Fitting a small helical binder to the phosphocarrier protein HPr

How do you cover a protein surface that is both greasy and charged? This site on the bacterial phosphocarrier protein HPr mixes methionine, isoleucine and valine with arginine, lysine and serine. Nonpolar side chains generally benefit from being hidden from water, while polar ones need new partners when their water is taken away. A binder has to manage both on one surface.

The target sequence is: MEKNVTIINETGLHARPASMFVKKASEFKSSVELIHNGEKVNAKSIMGIMKLGLAKGTEVTIVTNGEDEELALNSMVELVENGFGEK

The starting design, a minibinder of 94 residues, is: SERERRRRRLVRELRELAREQGVDRAMDFLIRVGRRLAELNGEEELFDHFRRANEEQRARSGDDEFEDFLVTILEALMNEKGPEEVDRVMSEAR

Structure prediction before any mutation:
């Protein structure tokens, strides 16, 4: 399953938001990938996600595949759309 | 379980280091752990991004917030690499 989302929080997908994203992804048995400009990154890899370092306003695709793929996708999308809890 | 007990012990050790010697010491320790994990897994090219992300968060965080951040990083490493490998690397980095 997959869905496009836009990064809306001020710091983007850096440091703390990156760690939250990876932690959430790791809760699921399904694979979770993040795609930007054709680059696929394993969402369960903290170093991989930190390398990506996406800014506010960037559109990305979240891809999940596995037995809990729908719950995983919905949870990951919610985290991004909630701006990683940033005020 | 034994795996969960190990995870909790490693988190406790990081928090104790942060509280006893300061979050900067805890960050430096976790950066050494990250470097070694990257080496063991052929991921050395990713290490500079890992180090920079931790240093950037340090500049933006008070001590309590940064300690929680470091715990989240440790948990992510354990989820990806397994708590057994992380435990071995942490023991070596001491």
């Amino acid at each position: 399953m997959e869905k496009n989302v836009t990064i809306i929080n001020e710091t983007g997908l850096h440091a703390r938001p990156a760690s939250m994203f990876v932690k959430k992804a790791s809760e699921f048995k399904s694979s979770v990938e993040l795609i930007h400009n054709g680059e696929k990154v394993n969402a369960k890899s903290i170093m991989g996600i930190m390398k990506l370092g996406l800014a506010k306003g960037t559109e990305v695709t979240i891809v999940t595949n596995g037995e809990d793929e729908e719950l995983a996708l919905n949870s990951m999308v919610e985290l991004v759309e909630n701006g990683f809890g940033e005020k | 379980s034994e795996r969960e007990r190990r995870r909790r012990r490693l988190v406790r050790e990081l928090r104790e280091l942060a509280r006893e010697q300061g979050v900067d010491r805890a960050m430096d320790f976790l950066i050494r752990v990250g470097r070694r994990l990257a080496e063991l897994n052929g991921e050395e090219e990713l290490f500079d991004h890992f180090r920079r992300a931790n240093e950037e968060q340090r500049a933006r965080s008070g001590d309590d917030e940064f300690e929680d951040f470091l715990v989240t990083i440790l948990e992510a490493l354990m989820n990806e690499k397994g708590p057994e490998e992380v435990d071995r690397v942490m023991s070596e980095a001491r």

Every structure and binding effect here is a model's prediction, and none is an experimental finding. The starting design meets HPr mainly through its third and fourth helices, with a little help from the second. Each mutant makes one replacement in the current lead, meaning the best design so far.

We begin with A53F in the binder's third helix, where Ala53 rests against the target's Met50. The model says this replacement greatly weakens the interface, so it is dropped. The phenylalanine keeps Met50 and reaches the target's His14 and Ala15, and binder Phe50 also picks up Met50. However, binder Phe69 and Asn79 lose their respective contacts with target Arg16 and Ser26. The large ring may be gaining local contacts at the cost of unseating the fourth helix.

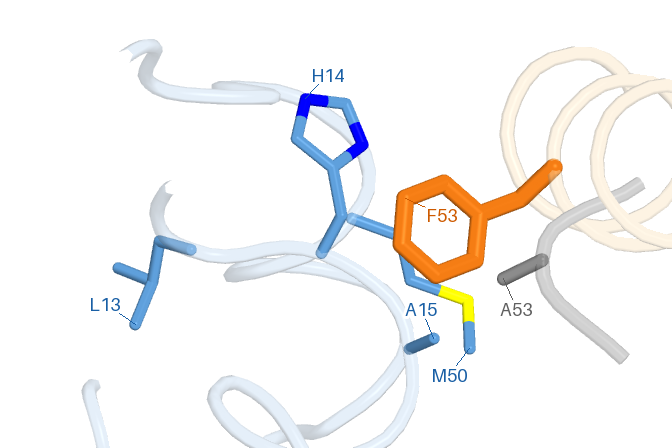
A53F, with the old side chain in gray, the new one in orange, and target residues Leu13, His14, Ala15 and Met50 in blue. Here and below, any dashes link polar atoms that lie close in one sampled model; the text counts only contacts that most of the models share.

H49R, on the same helix, replaces a histidine that lies against the target's Lys51. With arginine present, the binder's hold is expected to loosen sharply, and the starting design remains the current lead. No reliable bound arrangement emerges, so there are no new contacts to inspect. Repulsion between the positive arginine and the positive lysine is a plausible cause.

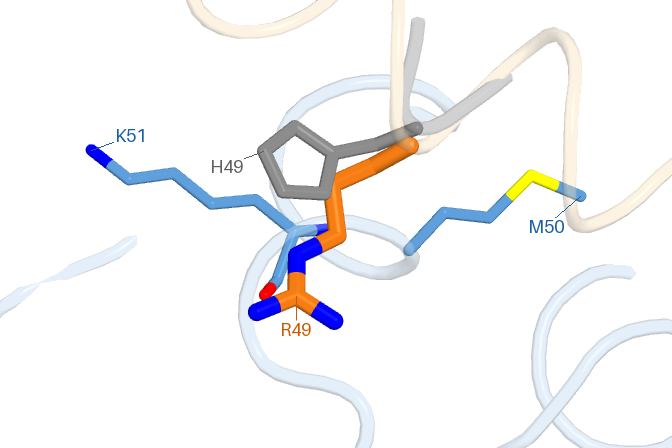
H49R beside target residues Met50 and Lys51.

I73Y moves to the fourth helix, where Ile73 makes a nonpolar contact with the target's Ile46. The mutant is predicted to bind far less tightly than the current lead and is set aside. The model cannot place it on HPr with any certainty. A tyrosine ring with a polar tip may simply not fit the space that isoleucine fills.

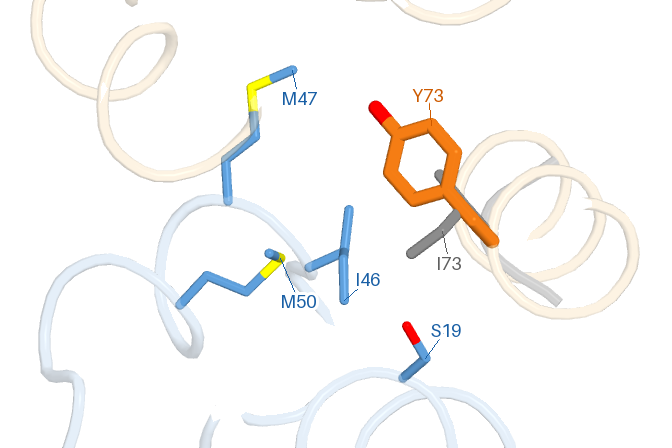
I73Y with target residues Ser19, Ile46, Met47 and Met50.

T72A trims the neighboring threonine, which sits against the target's Ser19. The mutant's computed affinity seems about the same as that of the current lead, which keeps its threonine. Alanine only grazes Ser19, suggesting that the threonine's hydroxyl and methyl groups add little in this design.

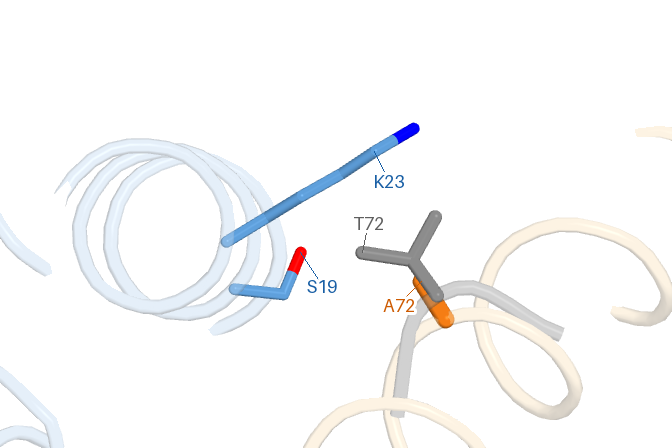
T72A near target residues Ser19 and Lys23.

E80L lies farther along the fourth helix, where Glu80 leans on Ser45 in a target loop and forms a hydrogen bond to it. Relative to the current lead, the replacement greatly weakens the modelled association, and it is discarded. Where this mutant would sit is unresolved. Leucine's side chain cannot form hydrogen bonds, so losing the link to Ser45 is a likely explanation.

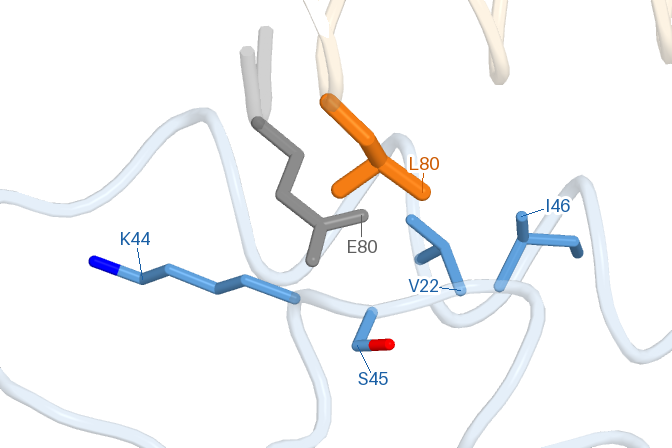
E80L with target residues Val22, Lys44, Ser45 and Ile46.

E80D takes that same partner of the target's Ser45 and shortens it by one carbon, keeping the charge. With the current lead as the baseline, it lowers predicted affinity, so glutamate stays. Aspartate only brushes the target's Lys44, Ser45 and Ile46, and the hydrogen bond is gone. Negative charge apparently is not enough without the reach.

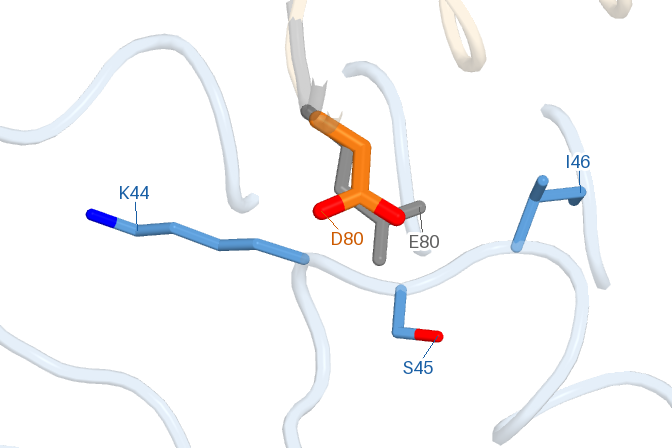
E80D beside target residues Lys44, Ser45 and Ile46.

Q57E returns to the third helix, where Gln57 touches the target's Ala15 and forms a hydrogen bond to the backbone of its Arg16. The model says this strengthens the interface, and the mutant becomes the current lead. Glu57 lies against both target residues and forms a salt bridge with Arg16, while binder Glu65 gains a backbone hydrogen bond with that arginine. Glutamate is nearly the same shape as glutamine, so it probably supplies a complementary charge without demanding more room.

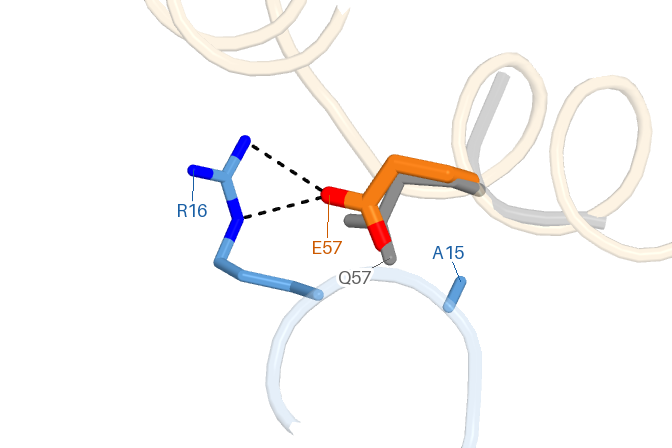
Q57E with target residues Ala15 and Arg16.

With Q57E carried forward, E80S puts a small hydroxyl side chain in place of the glutamate that bonds to the target's Ser45. Given this replacement, the binder's grip is expected to slacken considerably, and it is not kept. Serine does make a hydrogen bond, but to the backbone of the target's Lys44. Taken with leucine and aspartate, this suggests that the position needs both length and polarity to engage Ser45.

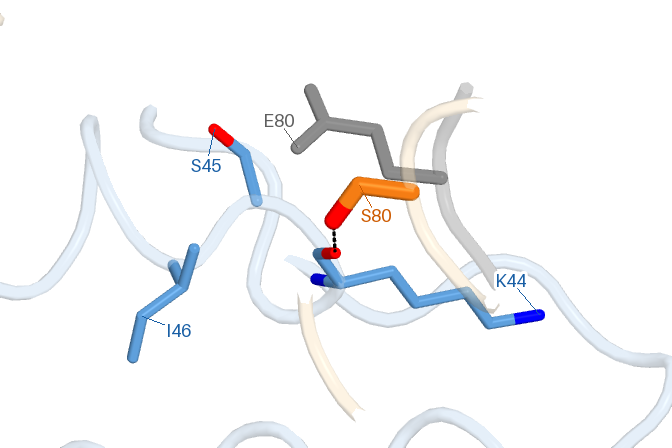
E80S near target residues Lys44, Ser45 and Ile46.

S61Y changes the binder loop between the third and fourth helices, where Ser61 forms a hydrogen bond to the target's Arg16. The resulting complex is predicted to be much less tight, so the current lead stands. Tyrosine lies against Arg16 without that bond. Binder Ala53, Glu57 and Phe69 also lose their packing against target Ala15, Arg16 and Ser19, respectively. The ring seems to disturb the fit all around the arginine.

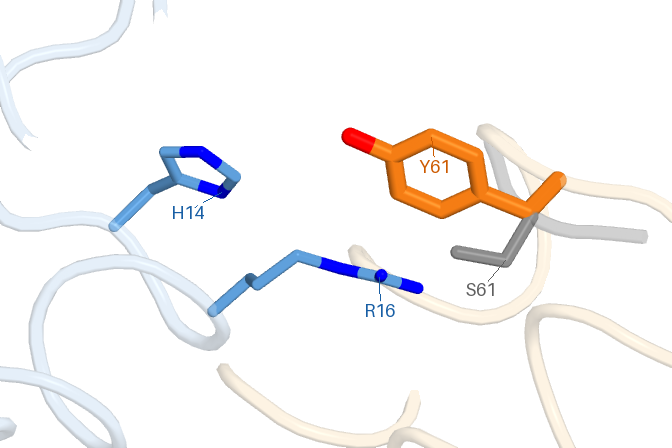
S61Y with target residues His14 and Arg16.

G34V adds a side chain in the second helix, where Gly34 scarcely reaches the target's Met47. Its modelled affinity comes out below that of the current lead, and glycine is retained. Valine does settle against Met47, and binder Phe50 and Phe69 both gain the target's Met50, but binder Leu77 loses target Ile46. The extra bulk may shift the binder into a less favorable position.

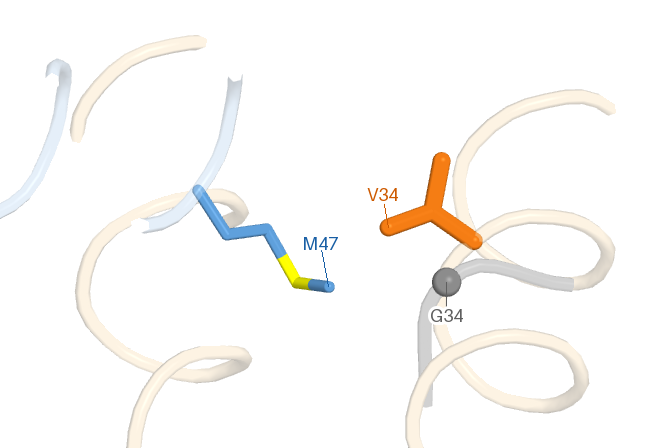
G34V beside target residue Met47.

A38L, one turn along, enlarges an alanine that already rests on the target's Met47. Compared with the current lead, it severely weakens the predicted association and is dropped. Leucine still touches Met47, but binder Leu77 again parts from target Ile46. The target's Arg16 also trades its salt bridge with binder Glu57 for one with Glu65, and loses its backbone hydrogen bond with the latter. Crowding at the methionine seems to be felt across the interface.

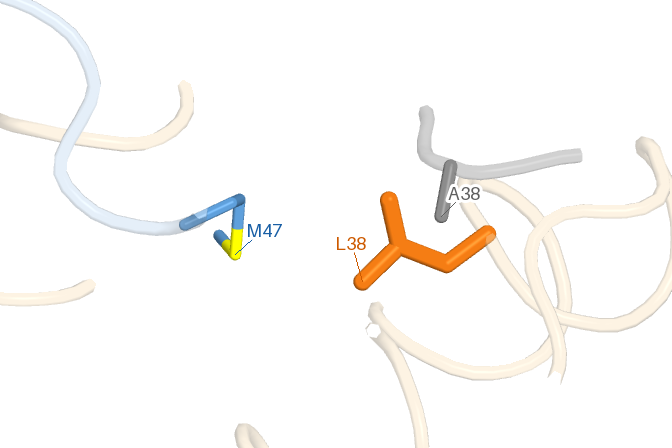
A38L beside target residue Met47.

I73L swaps the isoleucine touching the target's Ile46 for its isomer. Against the current lead, this reduces computed affinity, so isoleucine stays. Leucine still meets Ile46, while binder Thr72 loses its contact with target Lys23. That modest change explains little, though together with the tyrosine result it suggests that shape matters here as well as greasiness.

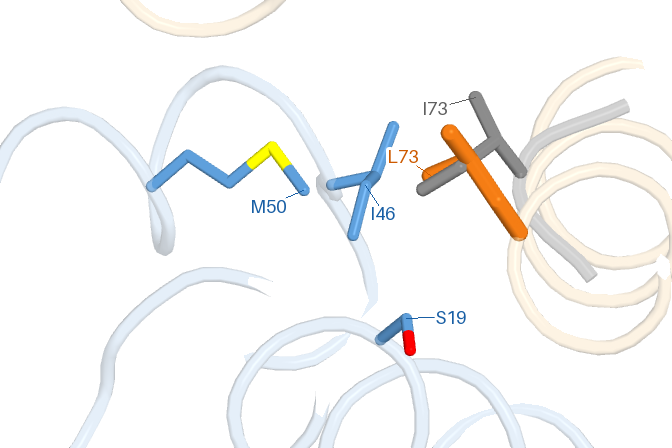
I73L with target residues Ser19, Ile46 and Met50.

A76N replaces a fourth-helix alanine that also sits against the target's Ile46. According to the model, the interface strengthens, and this mutant becomes the current lead, carrying Q57E with it. Asn76 keeps Ile46 and extends to the target's Val22. Farther away, binder Glu65 now lies against target Arg16 and forms a salt bridge with it. The asparagine shows no hydrogen bond to HPr, so the benefit may come from its modest extra size and from better seating around the arginine.

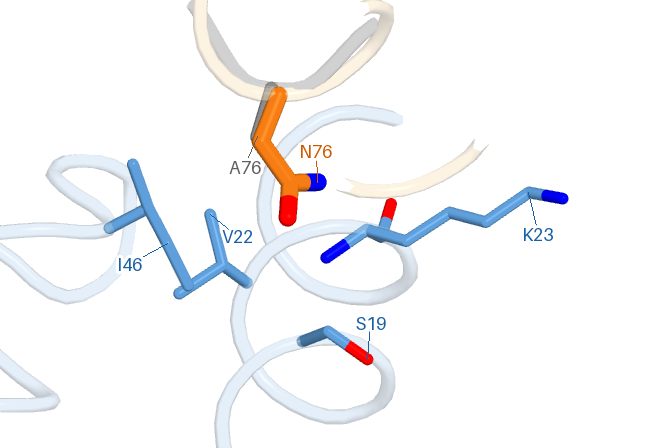
A76N with target residues Ser19, Val22, Lys23 and Ile46.

S91A is in the fifth helix, where Ser91 has no lasting contact with HPr. With alanine there, the binder's hold is expected to stay about the same, and the current lead is unchanged. Alanine makes no consistent contact either. Binder Glu65 loses its packing and salt bridge with target Arg16, which suggests that those interactions come and go at little cost.

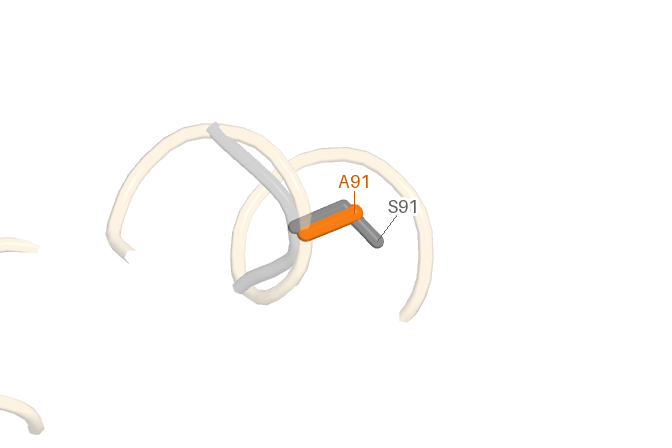
S91A, with no target residue close enough to be drawn.

N76W puts the largest amino acid where asparagine touches the target's Val22 and Ile46. This mutant is predicted to bind much more loosely than the current lead, so asparagine remains. The model finds no dependable way to seat it on HPr. A space that accepts alanine and favors asparagine is probably too small for tryptophan.

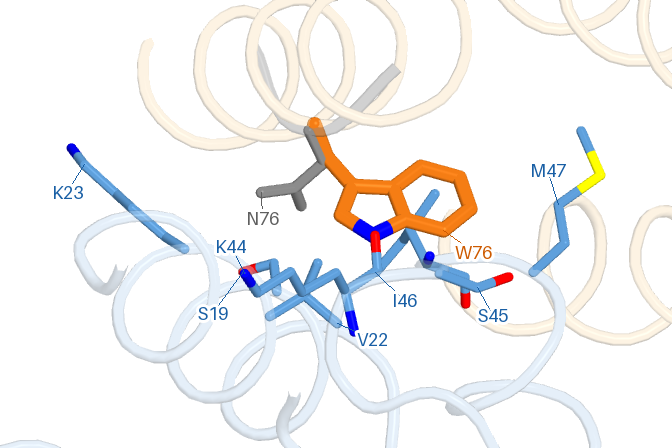
N76W laid onto the earlier design's pose, with target residues Ser19, Val22, Lys23, Lys44, Ser45, Ile46 and Met47.

G34F places an aromatic ring at the second-helix glycine that just skims the target's Met47. Its predicted affinity falls far below that of the current lead, and it is not adopted. Phenylalanine contacts Met47, while binder Phe50 moves from that methionine to the target's Met50. Binder Glu45 gains a salt bridge with target Lys51, and binder Glu56 a hydrogen bond to target His14, but binder His49 and Asn79 lose target Lys51 and Ser26. As with valine, added bulk probably displaces the binder, and the larger side chain costs more.

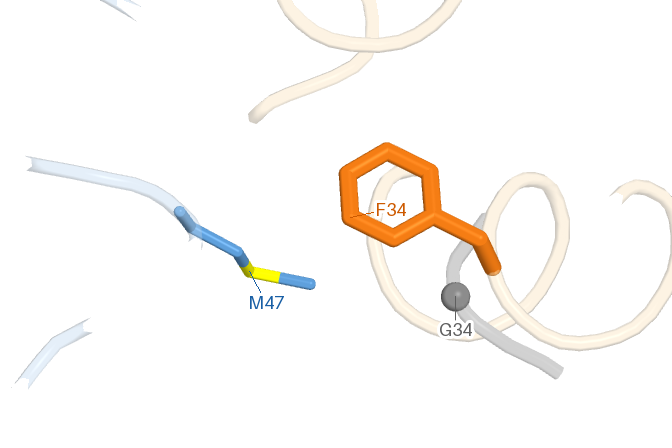
G34F beside target residue Met47.

The best design overall carries Q57E and A76N. It is predicted to bind far better than the starting design, and the model is confident about its interface.

Its sequence is: SERERRRRRLVRELRELAREQGVDRAMDFLIRVGRRLAELNGEEELFDHFRRANEEERARSGDDEFEDFLVTILENLMNEKGPEEVDRVMSEAR

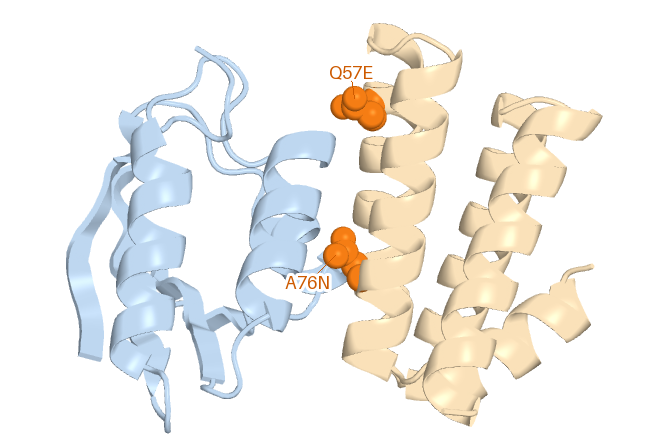
The whole final complex, with HPr in pale blue, the binder in pale orange, and the Q57E and A76N side chains as orange spheres.

So what does HPr want from a binder? At its charged and polar residues, the predictions favor partners with suitable chemistry and reach. The target's Arg16 is best served by glutamate at binder position 57, supported by Glu65, Phe69 and a small hydrogen-bonding residue at 61. The target's Ser45 favors a full-length glutamate at binder position 80 over aspartate, serine or leucine. Binder Glu75 pairs with target Lys23 and binder Asn79 touches target Ser26, although no mutant tests either. Beside the target's Lys51, histidine at binder position 49 is preferred to positively charged arginine.

Over the target's nonpolar Ile46, Met47 and Met50, the predictions favor a close fit without crowding. On the binder, that means isoleucine at 73, a modestly sized asparagine at 76, and small residues at 34, 38 and 53, with Leu46, Phe50 and Leu77 completing the cover. The main thing to avoid is excess bulk: every large aromatic replacement tried is predicted to bind far worse, even when it creates new contacts.